User: How can a nanobody grip a largely helical patch where charged, polar and hydrophobic side chains lie close together? The target is a SnoaL-like domain-containing protein from Lentilactobacillus.

Target sequence: MSEKEQTINQYFQLSDQASKSQAALHSIIELFADDAEIFGATGETCAGTKAITNFFTDFFNRNVKLKHLCHVFMADNHYKAEWAVSGQKKTGDLFALHGYDTYEFDSTNHIKYLKVTIAN

Starting nanobody: QVQLQESGGGLVQPGGSLRLSCTASESIFIIDTMGWYRQISGKERELVARINMLGGETDYSDSVKGRFTITRDNTKNTVYLQMNSLKRGDTAVYYCNAILSKYGKTLNIWGQGTQVTVSS

The predicted pose of the binder on its target:
């Protein structure tokens, strides 16, 4: 398993912890390069440490529980992940989503680019 | 370099109110906590209030509980200290503090200090 595949698997593992663990939330943010860009499924975009910190902090603070399954693979010369998540928001609402991520990494194995797409 | 910009001090009568603000400059580091310490003349610097910037948890010294409130605005890297029911014993220099970290490296940053004087 490549170092990049390990990083993606760690991202999903930490994502299941970050709503209940500030250390896990901090660790997710540290997976990203200082100048990383995130392109979210609803059209939101984040660039740089401040925006990425706020993006993940807002997301995980709105949720009480998340559980992901993921499959990391290579396609079109990119690392990708197919994922499914079930979750519960702090409002009590349950949800489930299925989606795909596309990743690029910098030379230090930090995520420099993440694009999230929701599958229909 | 991370810098803290403080504002809001001054002279107020007993029973009055002041609001302090502190903004951290942007950096590659994740802001873990922000808050205020104060130095009463002839005493050591002591905690007043702090807030976890990721989880929002607060910590107050006993001497200010119920009178002071710390809040955060992560979009501005800013914290506010609302100081109500001020007493002569609250006269001090108030120092903003921030703890930042990334990749195991920790920064402990202090502001230049803001004089608060409670006097008739």
């Amino acid at each position: 398993m490549s170092e990049k595949e390990q990083t993606i698997n760690q991202y999903f593992q930490l994502s299941d912890q970050a709503s209940k663990s500030q250390a896990a939330l901090h660790s997710i943010i540290e997976l990203f390069a200082d100048d990383a860009e995130i392109f979210g499924a609803t059209g939101e975009t984040c660039a740089g440490t401040k925006a990425i910190t706020n993006f993940f902090t807002d997301f995980f603070n709105r949720n009480v529980k998340l559980k992901h399954l993921c499959h990391v693979f290579m396609a079109d010369n990119h690392y990708k992940a197919e994922w499914a998540v079930s979750g519960q928001k702090k409002t009590g609402d349950l949800f489930a989503l299925h989606g795909y991520d596309t990743y690029e990494f910098d030379s230090t194995n930090h995520i420099k680019y993440l694009k999230v797409t929701i599958a229909n | 370099q991370v810098q803290l910009q403080e504002s809001g001090g001054g002279l107020v009568q007993p029973g009055g109110s002041l609001r302090l603000s502190c903004t951290a400059s942007e950096s590659i580091f994740i802001i873990d906590t922000m808050g205020w310490y104060r130095q009463i003349s002839g005493k050591e610097r002591e905690l007043v209030a702090r807030i976890n910037m990721l989880g929002g948890e607060t910590d107050y010294s006993d001497s200010v509980k119920g009178r002071f409130t710390i809040t955060r605005d992560n979009t501005k890297n800013t914290v506010y200290l609302q100081m109500n029911s001020l007493k002569r014993g609250d006269t001090a220099v108030y120092y903003c503090n921030a703890i930042l970290s990334k990749y195991g490296k920790t920064l402990n940053i202090w502001g230049q200090g803001t004089q608060v004087t409670v006097s008739s």

Expert: It has to cover the hydrophobic groups while offering the polar ones partners to replace the water they lose. All structures and binding outcomes here are computed, not measured. Numbering is sequential along each chain, with no antibody scheme.

User: The binder's Tyr103, in CDR3, packs against and hydrogen-bonds with the target's Glu30 and His110. What does Tyr103His do?

Expert: It is predicted to impair binding, so the starting design remains the running best. The candidate cannot be placed reliably on the target. Histidine may be too short to span both partners.

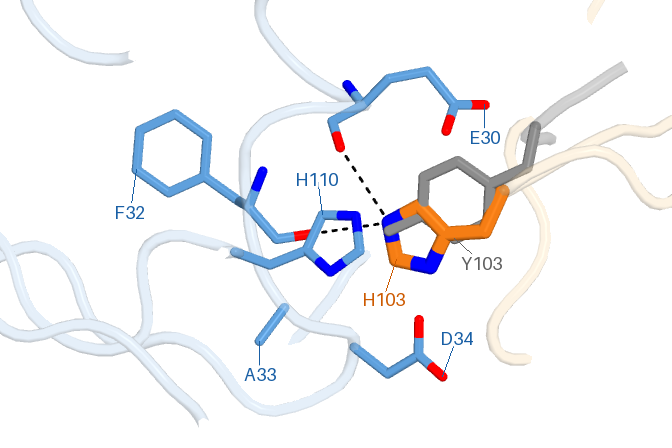
Tyr103His near the target's Glu30 and His110, with the old side chain gray, the new one orange and target residues blue. Each close-up shows one of several predicted models, with close polar atoms joined by dashes; some don't hold up in repeat predictions, and the text doesn't count them.

User: In CDR1, Asp32 hydrogen-bonds to the target's His26. What about Asp32Ala?

Expert: This candidate is expected to be a much weaker binder and is set aside. No dependable binding arrangement emerges. Alanine lacks the carboxylate, suggesting that this hydrogen bond helps anchor the loop.

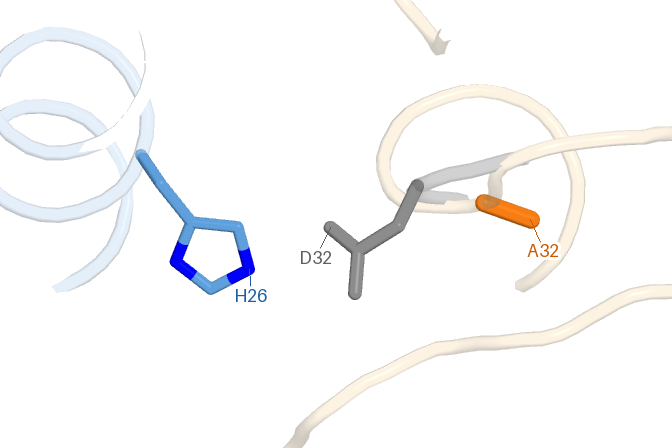
Asp32Ala, overlaid on the earlier design's pose, beside the target's His26.

User: Back at Tyr103, against the target's Glu30 and His110, how does Tyr103Arg fare?

Expert: It is predicted to bind more tightly and becomes the running best. Arginine keeps hydrogen bonds to both, adds one to the target's Phe32 backbone and forms a salt bridge with its Asp34. The binder's Arg72 also gains a hydrogen bond to the target's Asn61. A long, positive side chain plausibly supplies charge that this acidic patch still has room for.

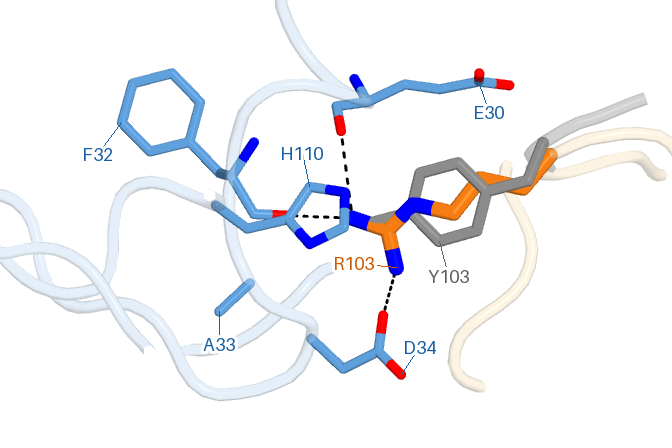
Tyr103Arg with the target's Glu30, Phe32, Asp34 and His110.

User: The binder's Phe29 only grazes the target's Thr49. What happens with Phe29Pro?

Expert: The substitution is predicted to destabilize the complex severely, and Phe29 stays. The candidate's placement is uncertain. So faint a contact hardly explains the loss; proline may distort CDR1, or the aromatic ring may support the loop from within.

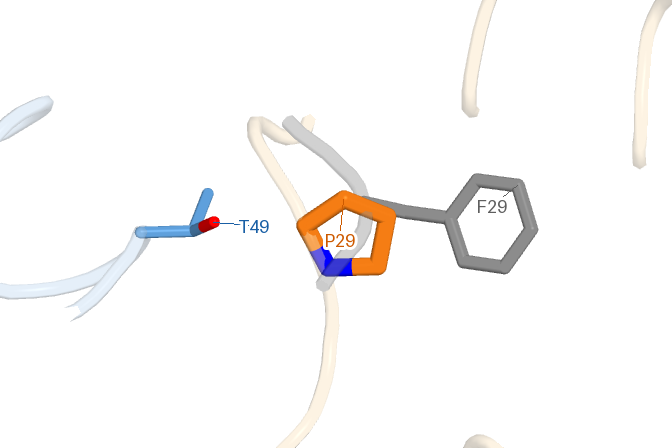
Phe29Pro, superimposed on the earlier design's pose, near the target's Thr49.

User: Next door, Ile28 rests against the target's Asp34, and its backbone hydrogen-bonds to the target's Thr49. And Ile28Lys?

Expert: A stronger binder is expected, so Lys28 joins the running best. It still rests against Asp34, but the Thr49 bond goes, as does packing between the binder's Asn77 and the target's Lys50. No salt bridge appears, so the contacts leave the gain unexplained, although positive charge near an acid could help.

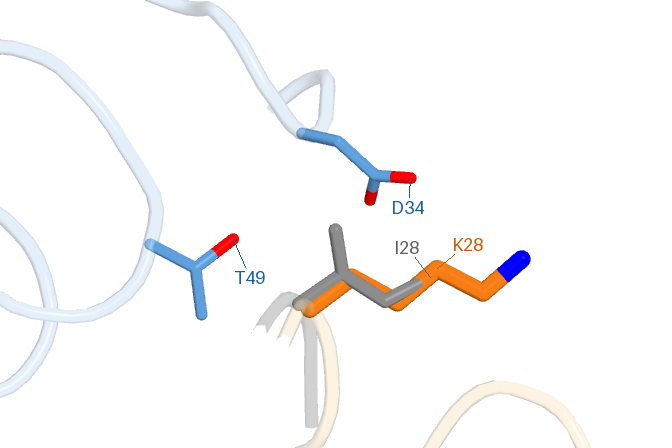
Ile28Lys beside the target's Asp34 and Thr49.

User: In CDR2, Leu54 lies against the target's Leu25 and His26, with a backbone hydrogen bond to its Asn61. What does Leu54Ala do?

Expert: The candidate is predicted to bind far more weakly and is dropped. The model finds no convincing position for it. A methyl group probably leaves too much of this hydrophobic spot uncovered.

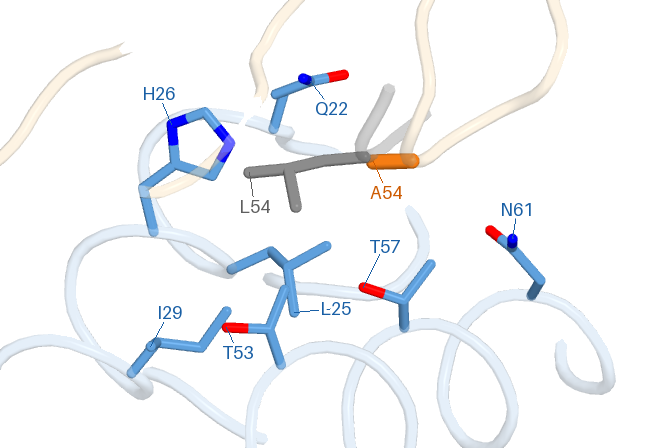
Leu54Ala among the target's Leu25, His26 and Asn61.

User: The binder's Ser101 hydrogen-bonds to the target's His26 through both side chain and backbone. How about Ser101Asn?

Expert: Weaker binding is predicted, so serine is kept. Asparagine only brushes the target's His26 and Glu30, and the binder's Lys102 stops packing against Glu30. The larger amide likely cannot reproduce the geometry of the small hydroxyl.

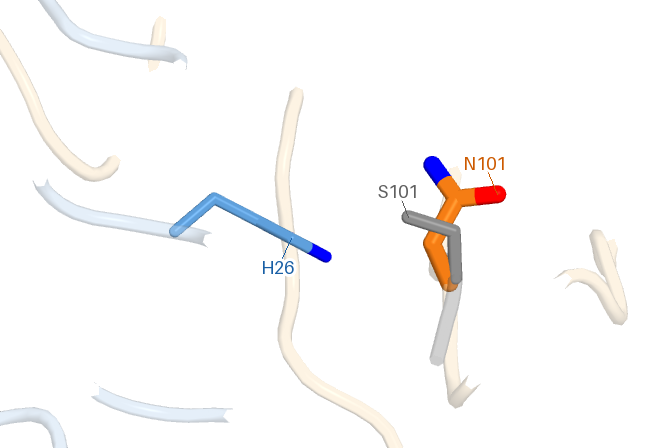
Ser101Asn next to the target's His26.

User: The binder's Thr58 has no lasting target contact, while Arg103 engages the target's Glu30, Phe32, Asp34 and His110. What comes of Thr58Pro/Arg103Tyr?

Expert: Together they are predicted to stabilize the complex, and both enter the running best. Pro58 also stays clear of the target. Tyr103 gives up the salt bridge but packs against Glu30 and His110 and hydrogen-bonds to the Glu30 and Phe32 backbones. The backbones of the binder's Gly55 and Asn74 gain hydrogen bonds to the target's Gln22 and Asn54, respectively. Proline might stiffen CDR2 helpfully, but neither substitution can be credited alone.

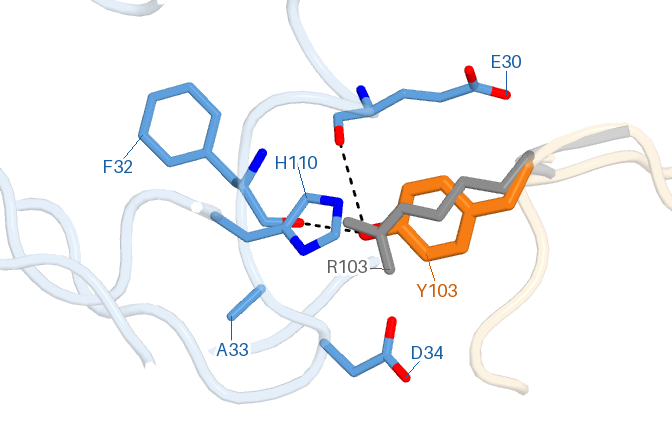
Arg103Tyr with the target's Glu30, Phe32, Asp34 and His110.

User: Leu54 now nestles against the target's Gln22, Leu25 and His26. What about Leu54Phe?

Expert: It is predicted to impair binding greatly, so leucine stays. The ring keeps those contacts and reaches the target's Ile29 and Thr57. The binder's Asn52 gains a hydrogen bond to Gln22, while Tyr103 loses its bond to the target's Phe32 backbone. More contact need not mean a better fit: the bulky ring may shift the binder out of position.

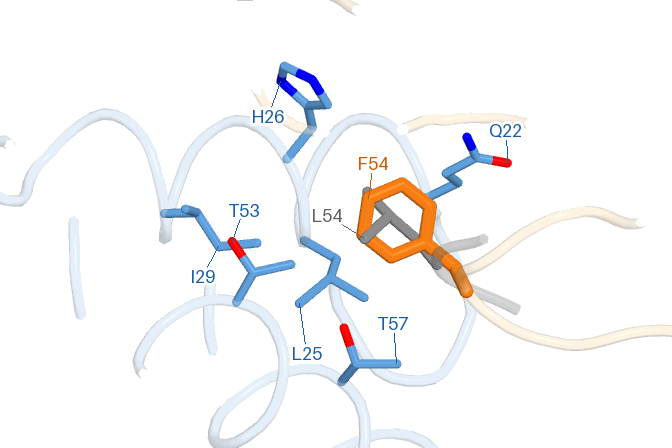
Leu54Phe among the target's Gln22, Leu25, His26, Ile29 and Thr57.

User: The binder's Lys102 forms a salt bridge with the target's Asp34 and a hydrogen bond with its Thr49. What does Lys102Arg change?

Expert: Tighter binding is predicted, making this candidate the running best. Arginine keeps both interactions, adds a salt bridge to the target's Glu30 and hydrogen-bonds to its Ile29 and Phe32 backbones. The binder's Ile30 also gains packing against Glu30, though Ser101's backbone bond to His26 and Tyr103's bond to the Glu30 backbone are lost. The broad guanidinium group probably serves more acceptors at once than lysine's amine can.

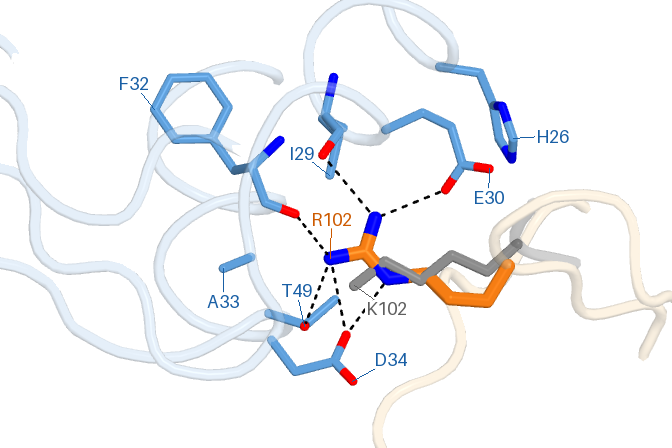
Lys102Arg with the target's Ile29, Glu30, Phe32, Asp34 and Thr49.

User: With Arg102 in place, Leu54 still touches the target's Gln22, Leu25 and His26. How does Leu54Phe fare in this setting?

Expert: It is expected to be a weaker binder, though by less than before, and is not kept. The ring again reaches the target's Ile29, and the binder's Asn52 again bonds to Gln22. With alanine also disfavored, the spot seems sized for leucine.

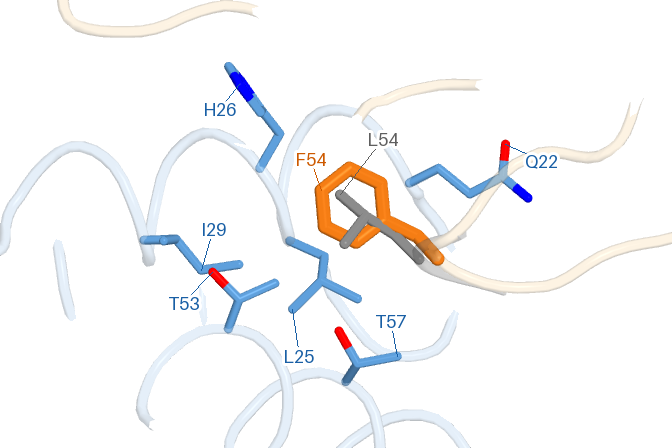
Leu54Phe beside the target's Gln22, Leu25, His26 and Ile29.

User: The binder's Ile30 sits against the target's His26, Ile29 and Glu30. What happens with Ile30Asn?

Expert: A large destabilization of the complex is predicted, and Ile30 is retained. The candidate has no well-defined docking position. A polar amide is probably a poor replacement for hydrocarbon against the target's Ile29.

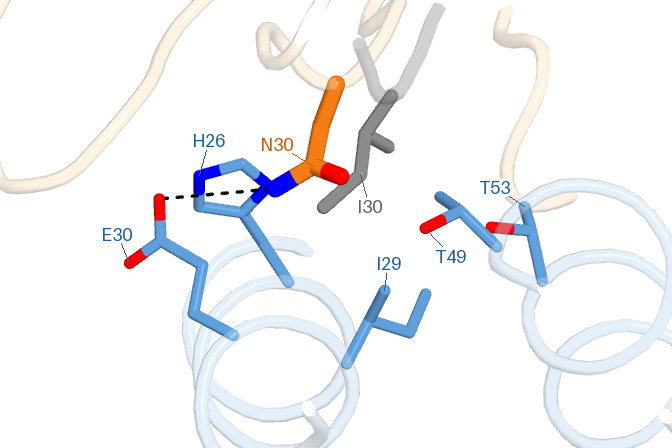
Ile30Asn near the target's His26, Ile29 and Glu30.

User: Ile30 makes that packing, and the binder's Asp32 hydrogen-bonds to the target's His26. What about Ile30Lys/Asp32Leu?

Expert: This candidate is predicted to bind much more weakly, leaving the running best unchanged. Its placement is again unreliable. Charge at a hydrophobic contact and loss of the hydrogen bond could each hurt, consistent with the earlier single substitutions, but their shares cannot be separated.

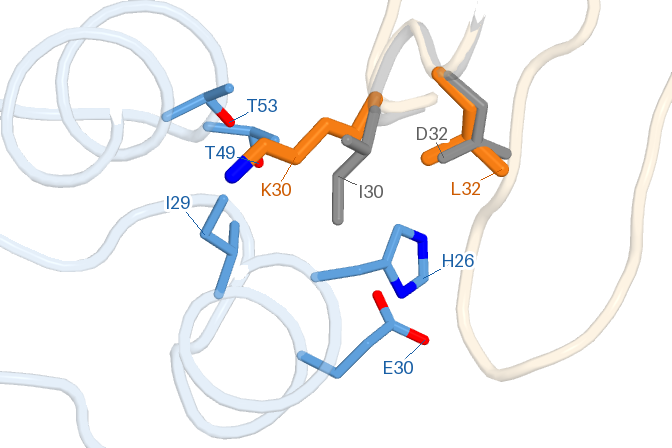
Ile30Lys/Asp32Leu, overlaid on the earlier design's pose, with the target's His26, Ile29 and Glu30.

User: Tyr103 currently packs against the target's Glu30 and His110 and hydrogen-bonds to its Phe32 backbone. What does Tyr103Arg do here?

Expert: Predicted binding is essentially unchanged, so tyrosine stays. Arginine forms salt bridges with the target's Glu30 and Asp34 and a hydrogen bond with His110, and the binder's Arg72 again reaches the target's Asn61. Arg102 already pairs with both acids, which may be why the extra charge no longer helps.

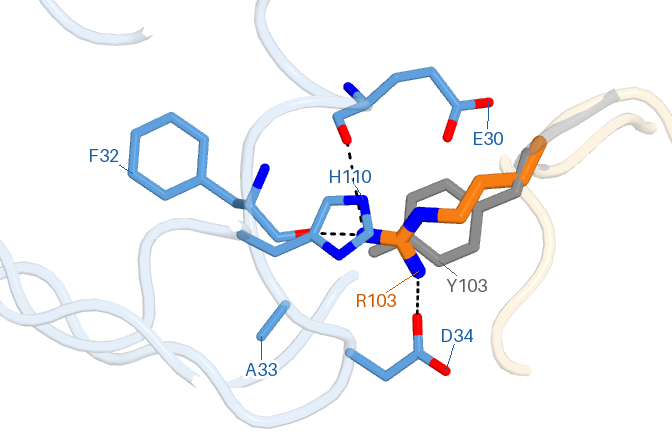
Tyr103Arg among the target's Glu30, Phe32, Asp34 and His110.

User: The binder's Glu26 packs against the target's Lys50 and forms a salt bridge with it. And Glu26Asp?

Expert: The candidate is expected to bind about equally well, and Glu26 is kept. Aspartate preserves the salt bridge without the packing, and the binder's Gly55 loses its bond to the target's Gln22. Charge seems to matter more than length here.

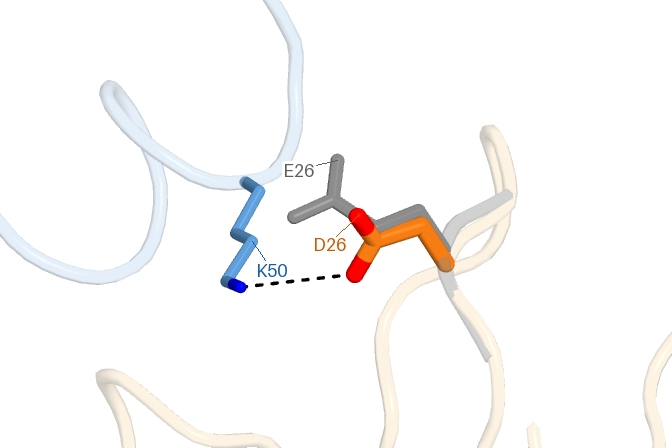
Glu26Asp opposite the target's Lys50.

User: In the running best, Gly55 hydrogen-bonds through its backbone to the target's Gln22. What comes of Gly55Tyr?

Expert: It is predicted to impair binding sharply and is discarded. Tyrosine packs against Gln22 in place of that bond. The binder's Asn52 gains a bond to Gln22, but Asn74 loses its own to the target's Asn54. The turn may need glycine's flexibility or small size.

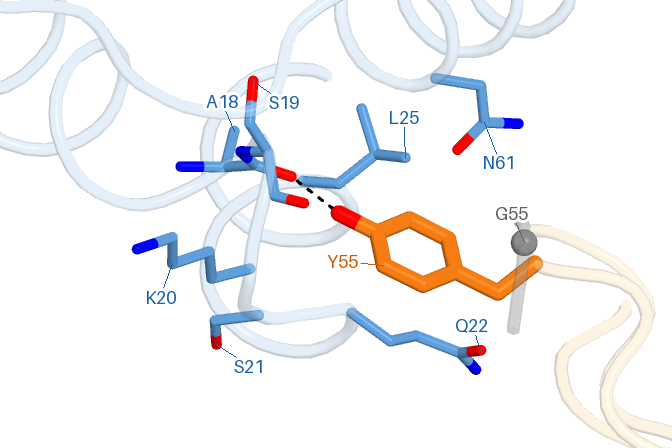
Gly55Tyr beside the target's Gln22 and Leu25.

User: Which design comes out best overall?

Expert: The one carrying Ile28Lys/Thr58Pro/Lys102Arg, with tyrosine back at position 103. It is expected to be a much stronger binder than the start, and its interface is modelled with confidence.

Final sequence: QVQLQESGGGLVQPGGSLRLSCTASESKFIIDTMGWYRQISGKERELVARINMLGGEPDYSDSVKGRFTITRDNTKNTVYLQMNSLKRGDTAVYYCNAILSRYGKTLNIWGQGTQVTVSS

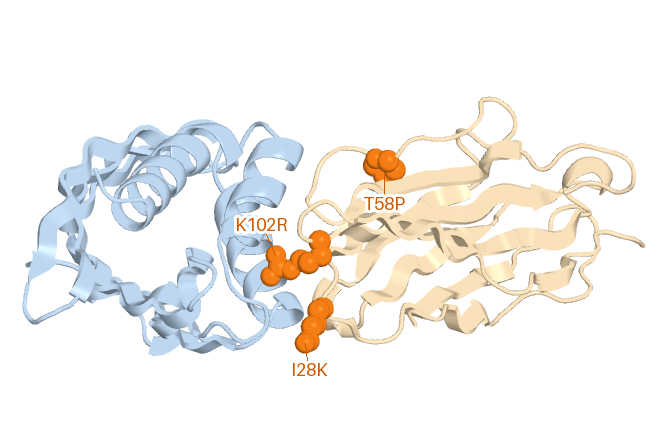
The whole final complex, with the target pale blue, the binder pale orange and side chains that differ from the start as orange spheres.

User: So what does this target want from a binder?

Expert: The predictions favor aliphatic side chains, Ile30 and Leu54, over the target's Leu25, His26 and Ile29, with Asp32 and a small Ser101 hydrogen-bonding to that histidine. The target's acidic Glu30 and Asp34 are well served by Arg102, with Lys28 nearby. Binder position 103 suits tyrosine or arginine, both long enough to reach the target's His110, and position 26 accepts either acid opposite its Lys50. Pro58 is favored only as part of a pair.

The predictions argue against shrinking or enlarging the binder's Leu54, making Ile30 polar, removing the Asp32 carboxylate, or placing asparagine at 101 or histidine at 103. They also favor keeping Phe29 and Gly55, which probably help shape the loops.